Biochemist: Which surface of the target, ammonia monooxygenase, does this nanobody cover? Both chains are numbered sequentially, without an antibody scheme.

The target sequence is MTAFRRLSRVLAKCEEDRLFFNCPGCDMVHGISHGSGPGPRWGWNGDVDKPTFTPSVLVTWSEPSDNPGEFDDASKDVKKVCHSFVTDGRIQFLGDCTHALAGQTVGLPGLSEDYL

The starting binder is EVQLVESGGGLVQPGGSLRLSCAASGFFLFLYFPAWYRQAPGKGRELVAGITPGGKTYYADSVKGRFTISRDNAKNTLYLQMNSLRPEDTAVYYCAALAKYYMEGFDLEDYWGQGTLVTVSS

The two are predicted to dock like this:
Amino acid sequence: MTAFRRLSRVLAKCEEDRLFFNCPGCDMVHGISHGSGPGPRWGWNGDVDKPTFTPSVLVTWSEPSDNPGEFDDASKDVKKVCHSFVTDGRIQFLGDCTHALAGQTVGLPGLSEDYL
Amino acid sequence: EVQLVESGGGLVQPGGSLRLSCAASGFFLFLYFPAWYRQAPGKGRELVAGITPGGKTYYADSVKGRFTISRDNAKNTLYLQMNSLRPEDTAVYYCAALAKYYMEGFDLEDYWGQGTLVTVSS
């Protein structure tokens, strides 16, 4: 099944152990795994309105190059980084982020209805 | 079970239009970079269009201005509107959800559809 369950304005869950929020720097959903289970696990303060996750959240991805002739060349893809701390419902972006909010701290936005 | 199911392919004359759909189940398209690829007979598979989770679109030069990628996250469905079709657009079109998006603690894999044939012929 592919449905999110909204926990609050800012936080949703999928399965028993995965939490998702909208990142205002990337305008994308980011997620963490918490609780017991295989693989890396984050701490969560249990607060659905003002979540704190430990440790940092790192998301990376690649986008195709806009340069002519490079669209299909994966070796020319542009690397993107979003590295943050989520504390008390706010997201602090570290300086290595490749988006405009690098180095800033802002409140978590509401989840879009598009995900429901 | 993870599935990507394409539909909307067919035979069309040059200058015509088709709308491809790709329904995803078993995972969320918005966690991936959904894209359309195509493979002409005897050729390699090529990227046609993609859309980021945040909604930024990009297109191969050969289709810019003629094709439009879009998605409906609530329906978990990807679309490709193909206008002004040319014989060189003849190919099997594949829906893909690419795991270009690394989140620590998540083990994302690329998913591919079975393809839908588009034939553009007079």

Structural biologist: It covers a group of strands and their flanking loops. CDR3 lies against the target's Phe20, Gly31 and Thr60, CDR1 reaches its N-terminus, CDR2 meets its Met28 and Glu63, and the framework rests on its Phe71. All structures and binding effects here are model predictions, so experiments might show something different.

Biochemist: What happens with asparagine in place of Gly54 and proline in place of Glu104 in the binder?

Structural biologist: Predicted affinity rises, and this variant becomes the current lead. In CDR2, Gly54 only grazes the target's Asp27 and Met28, whereas asparagine rests against both and hydrogen-bonds to the backbone of target Cys26. In CDR3, proline keeps glutamate's contact with target Trp42 but loses Pro40, and the binder's Gly105 gains a backbone hydrogen bond to target Ser33. Proline may steady the loop, though this variant cannot separate the changes.

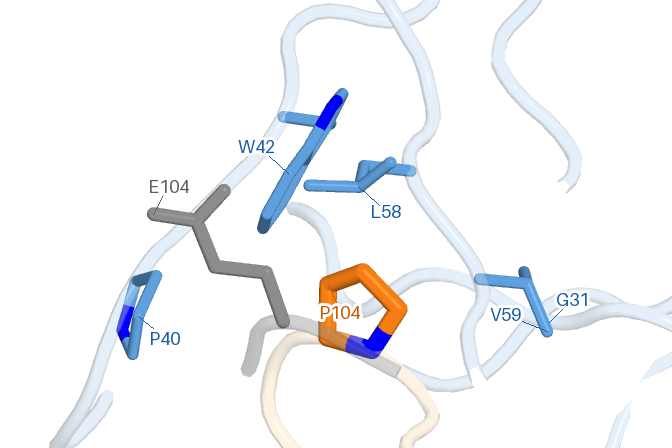
Proline (orange) in place of Glu104 (gray), with target Pro40 and Trp42 among the blue residues. Dashes in these pictures mark polar contacts in a single prediction; the discussion ignores those that don't recur across predictions.

Biochemist: And leucine in place of Phe28, with leucine in place of Met103?

Structural biologist: Computed binding holds level, so the current lead stays. Position 28, in CDR1, trades the target's Thr2, Ala3 and Phe4 for Met1 and Cys14. Position 103, in CDR3, keeps target His30 and exchanges Gly31 for Val59. The new contacts seem to offset those lost.

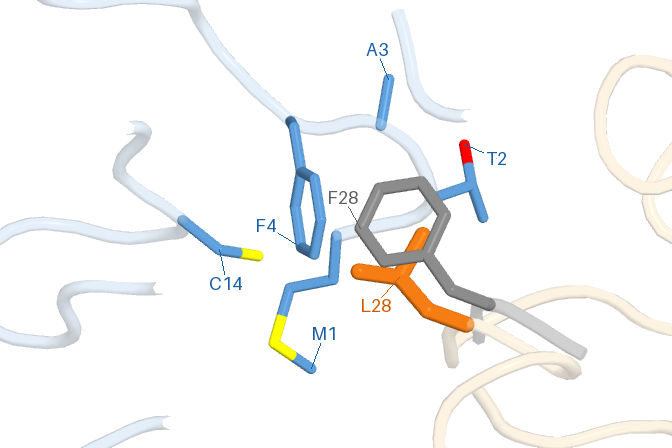
Leucine in place of Phe28, with target Met1 through Phe4 and Cys14.

Biochemist: What about leucine in place of Gly26 and lysine in place of Met103?

Structural biologist: That variant ranks lower. Like glycine, Leu26 in CDR1 only skims the target's N-terminus. Lysine gives up methionine's contacts with target His30 and Gly31 and merely brushes Leu58. The binder's Phe28 also loses target Thr2 through Phe4, although binder Phe27 picks up Phe4. A charge may suit methionine's site poorly, but either change could be responsible.

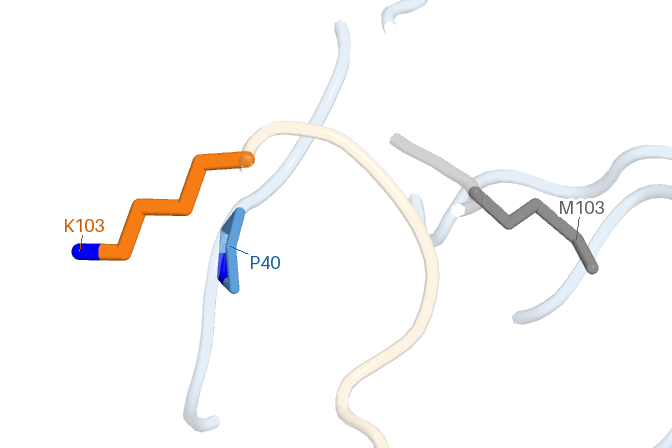
Lysine in place of Met103, with target Pro40 and the old binder laid onto the new pose.

Biochemist: How does isoleucine in place of Gly105 fare?

Structural biologist: It ranks about level with the current lead. Glycine's backbone hydrogen bonds to target Arg18 and Ser33 give way to packing against Arg18, Phe20, Gly31 and Ile32. The binder's Phe106 loses those last two, so isoleucine may largely be taking over its neighbour's job.

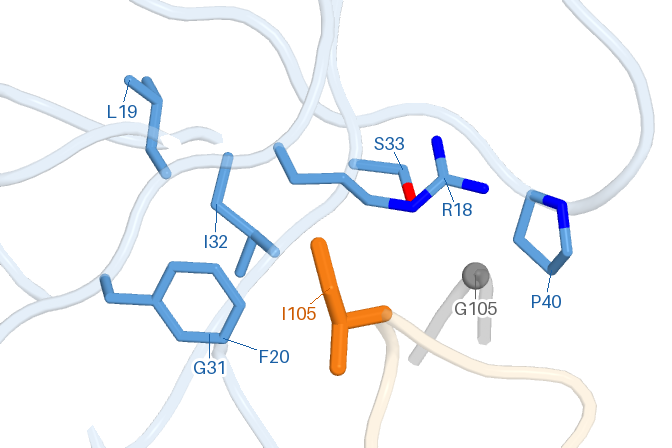
Isoleucine in place of Gly105, with target Arg18, Phe20 and Gly31 through Ser33.

Biochemist: And phenylalanine in place of Tyr58?

Structural biologist: Predicted affinity is essentially unchanged. This CDR2 ring still lies against the target's Glu63, Pro64 and Phe71. Tyrosine's hydrogen bond to Glu63 disappears, suggesting that it adds little.

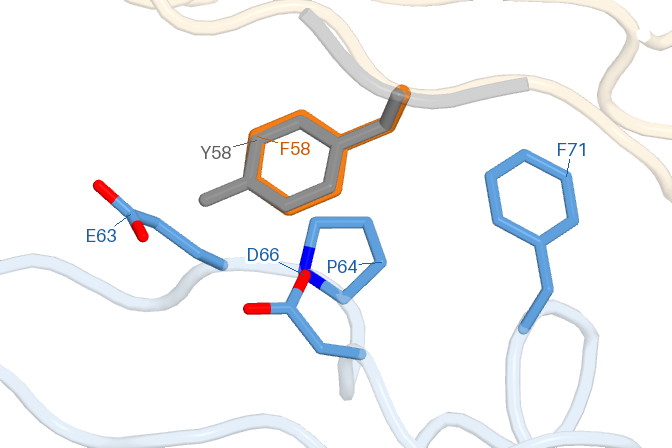
Phenylalanine in place of Tyr58, with target Glu63, Pro64 and Phe71.

Biochemist: What does leucine in place of Phe28 do alone?

Structural biologist: The ranking hardly moves. Leucine keeps target Phe4 while letting go of Thr2 and Ala3, so a smaller hydrophobic side chain appears sufficient.

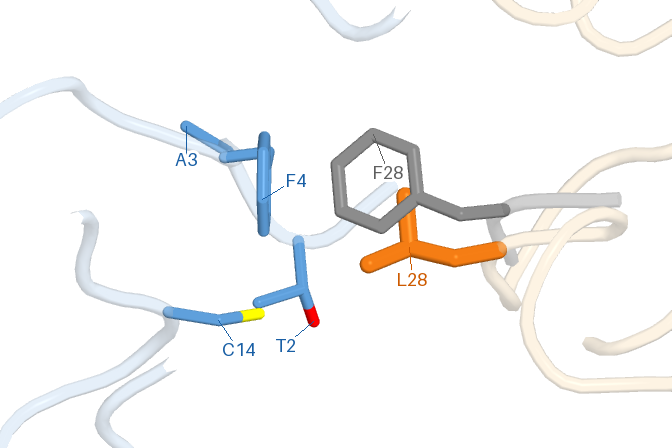
Leucine in place of Phe28, with target Thr2, Ala3, Phe4 and Cys14.

Biochemist: Suppose leucine in place of Phe28 comes with glycine in place of Asn54?

Structural biologist: Computed binding stays about the same. Leucine touches target Thr2 and Phe4 but not Ala3. Glycine loses the hydrogen bond to target Cys26 and most contact with Asp27 and Met28. Since Leu28 alone is neutral, Asn54 looks dispensable, which points to Pro104 as the likelier source of the earlier gain.

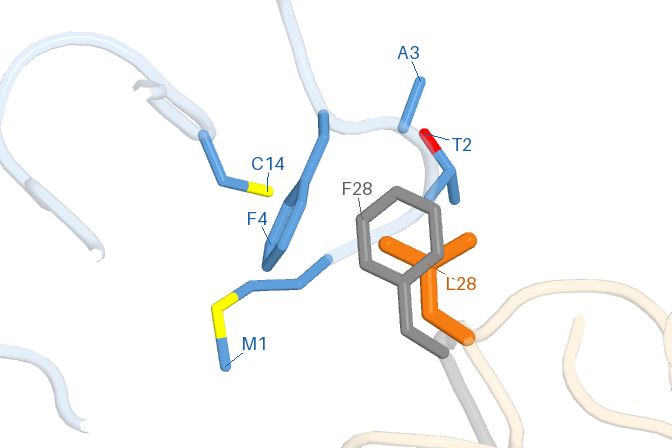
Leucine in place of Phe28, with target Met1 through Phe4 and Cys14.

Biochemist: What about glutamate in place of Tyr58?

Structural biologist: Predicted affinity falls. Glutamate still reaches the target's Pro64 and Phe71, but loses Glu63 and sits near Asp66. Repulsion from this acidic patch is a plausible cause, since phenylalanine drops the hydrogen bond without penalty.

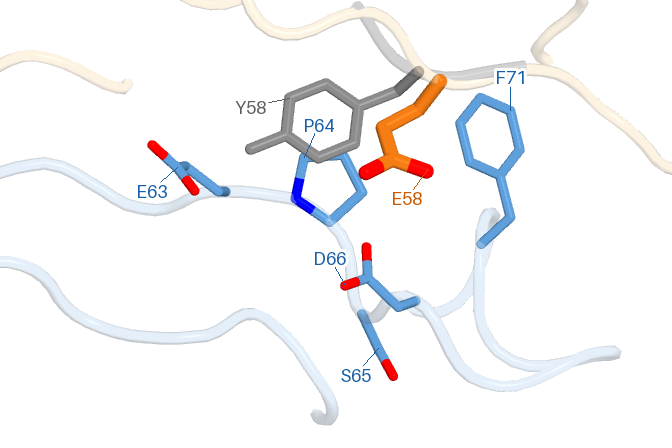
Glutamate in place of Tyr58, with target Glu63, Pro64, Asp66 and Phe71.

Biochemist: And lysine in place of Asn54, with tyrosine in place of Gly105?

Structural biologist: Computed binding goes down sharply. In the current lead, Asn54 hydrogen-bonds to target Cys26, and Gly105 to target Arg18 and Ser33. The variant cannot be placed reliably on the target, so there are no new contacts to explain the drop or assign it to either change.

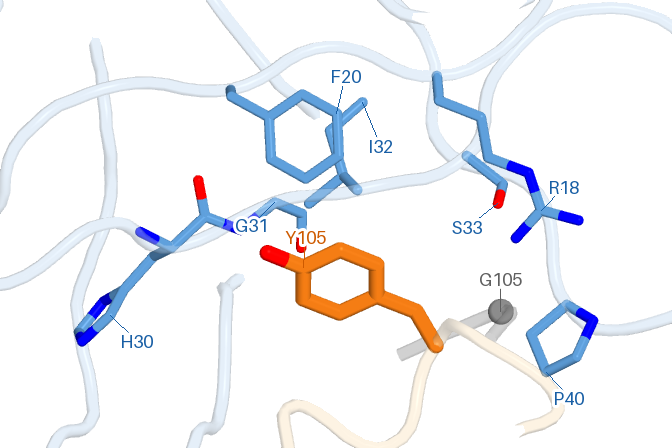
Tyrosine in place of Gly105, with the variant laid onto the earlier design's pose beside target Arg18, Phe20 and Ser33.

Biochemist: How about methionine in place of Tyr58?

Structural biologist: It ranks alongside the current lead, which stays. Methionine lacks the hydrogen bond but covers the same target residues, Glu63, Pro64 and Phe71. An uncharged side chain of similar reach seems enough, even without a ring.

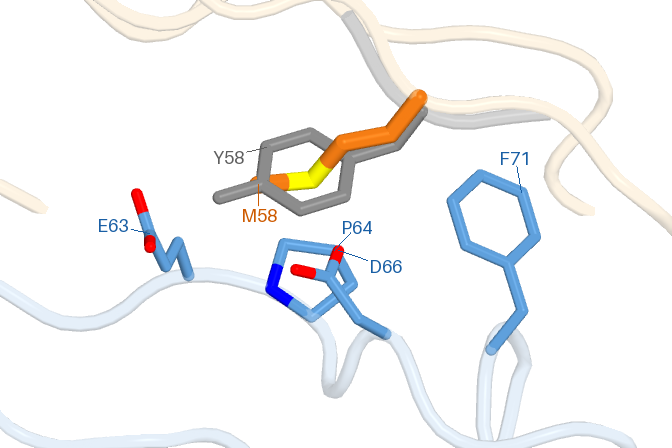
Methionine in place of Tyr58, with target Glu63, Pro64 and Phe71.

Biochemist: What follows from isoleucine in place of Phe106?

Structural biologist: Predicted affinity holds steady. Both side chains at this CDR3 position sit against the target's Arg18, Phe20, Gly31 and Ile32, so the patch apparently accepts aliphatic and aromatic partners alike.

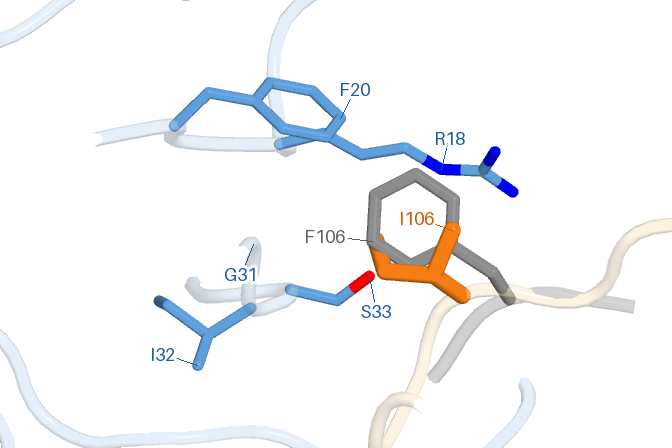
Isoleucine in place of Phe106, with target Arg18, Phe20, Gly31 and Ile32.

Biochemist: And glycine in place of Leu31, with lysine in place of Gly105?

Structural biologist: This variant ranks lower. Position 31, in CDR1, loses target Phe20, position 105 loses its hydrogen bonds to target Arg18 and Ser33, and neither finds a lasting partner. The binder shifts, and its Phe30 leaves target Phe4 and Tyr115. Lost hydrophobic contact, a positive charge near that arginine, or both could be the cause.

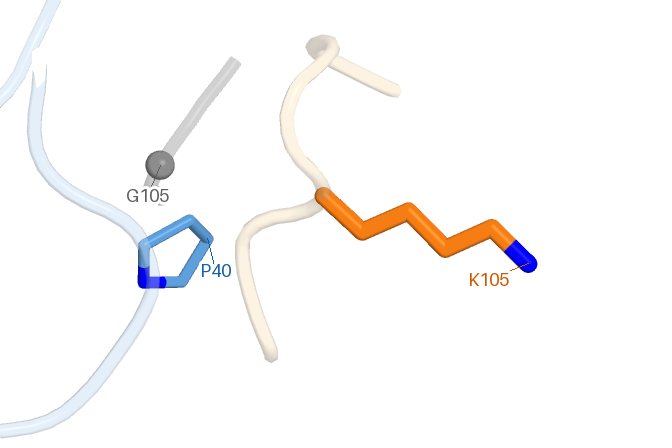
Lysine in place of Gly105, with target Pro40 and the old binder laid onto the new pose.

Biochemist: What about lysine in place of Tyr102?

Structural biologist: Computed binding goes up, and Lys102 joins Asn54 and Pro104 in the current lead. Either residue at this CDR3 position pairs its backbone with that of target Thr60, so its own contacts don't explain the gain. The binder's Pro104 adds a backbone hydrogen bond with target Ser33, but that also appears in neutral variants.

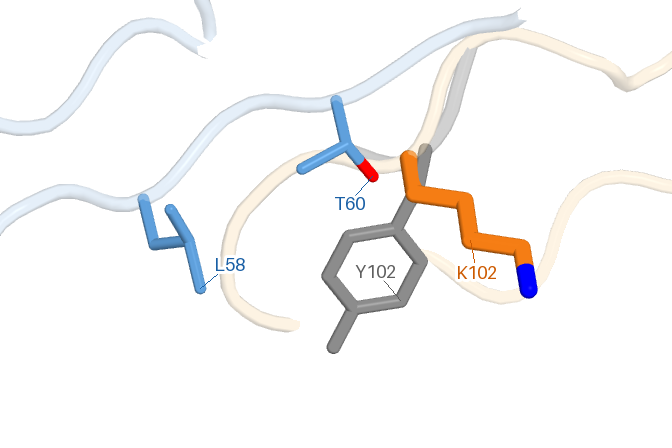
Lysine in place of Tyr102, with target Leu58 and Thr60.

Biochemist: How do histidine in place of Thr52 and tyrosine in place of Lys102 fare?

Structural biologist: Predicted affinity falls. In CDR2, threonine touches target Glu63, while histidine also reaches Met28 and Trp61 and hydrogen-bonds to Trp61 and Glu63. However, the binder's Asn54 loses target Cys26 and Met28. Tyr102 keeps the backbone bond to target Thr60 but undoes a favorable change, so histidine itself need not be harmful.

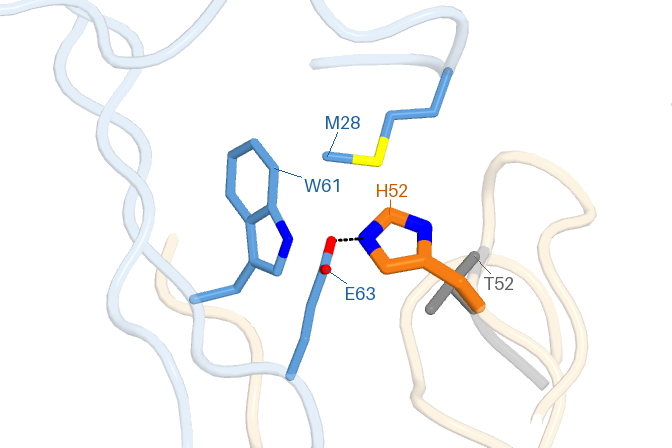
Histidine in place of Thr52, with target Met28, Trp61 and Glu63.

Biochemist: And tyrosine in place of Phe27?

Structural biologist: Computed binding is much the same, so the current lead stands. In CDR1, phenylalanine just brushes target Met1, whereas tyrosine leans on Thr2. The binder's Asn76 also meets target Met1, apparently to little effect.

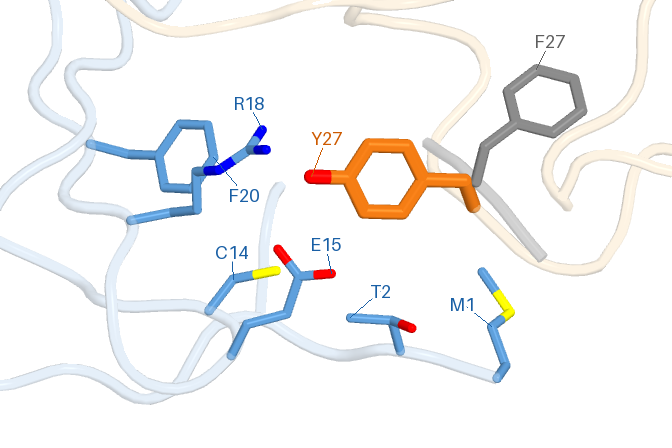
Tyrosine in place of Phe27, with target Met1, Thr2 and Cys14.

Biochemist: What happens with leucine in place of Phe28 and isoleucine in place of Phe106?

Structural biologist: The variant ranks higher and becomes the current lead. Beforehand, Phe28 touches target Met1, Ala3, Phe4 and Cys14; leucine covers Met1 through Phe4 and forms a backbone hydrogen bond with Met1. Ile106 keeps target Arg18, Phe20, Gly31 and Ile32 but releases Met1. Elsewhere, binder Met103 gains target Phe20, while binder Lys56 loses its salt bridge to target Glu63, and binder Tyr101 its hydrogen bonds to target Val29 and His30. Each change alone is neutral alongside Tyr102, so the gain may depend on their pairing, on Lys102, or on both.

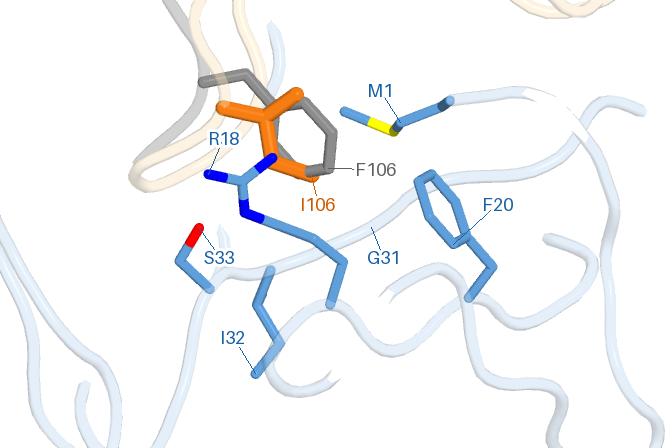
Isoleucine in place of Phe106, with target Met1, Arg18, Phe20, Gly31 and Ile32.

Biochemist: Which design is best overall?

Structural biologist: The one carrying Leu28, Asn54, Lys102, Pro104 and Ile106. It ranks far higher than the start, and its interface is predicted with confidence.

Its sequence is EVQLVESGGGLVQPGGSLRLSCAASGFLLFLYFPAWYRQAPGKGRELVAGITPNGKTYYADSVKGRFTISRDNAKNTLYLQMNSLRPEDTAVYYCAALAKYKMPGIDLEDYWGQGTLVTVSS

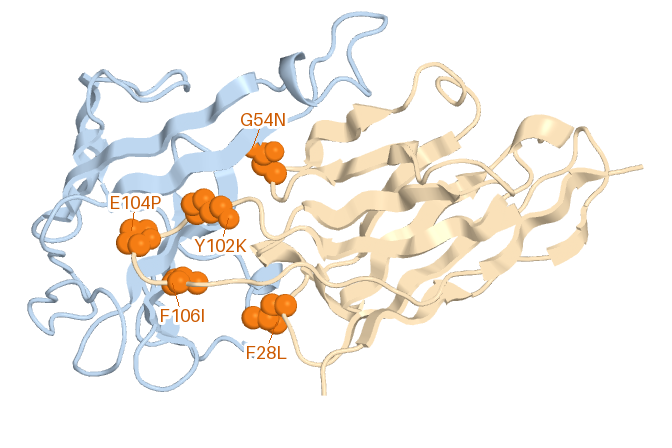
The whole final complex, with the target pale blue, the binder pale orange and side chains that differ from the start as orange spheres.

Biochemist: So what does this target want from a binder?

Structural biologist: The predictions favor a CDR3 that combines backbone hydrogen bonds with hydrophobic packing. That means lysine over tyrosine at 102 beside target Thr60, probably proline at 104 beside target Ser33, and nonpolar side chains at 103 and 106 around target Phe20. Position 105 accepts glycine or isoleucine.

In CDR1, they favor hydrophobic residues at 28, 30 and 31 against the target's N-terminus and Phe20, particularly with binder Leu28 and Ile106 together. In CDR2, position 54 takes asparagine or glycine, and 58 takes tyrosine, phenylalanine or methionine.

They disfavor a negative charge at 58, near target Asp66. Lysine at 54, 103 or 105, tyrosine at 105, leucine at 26 and glycine at 31 also deserve caution, although each appears only as half of a pair that ranks lower.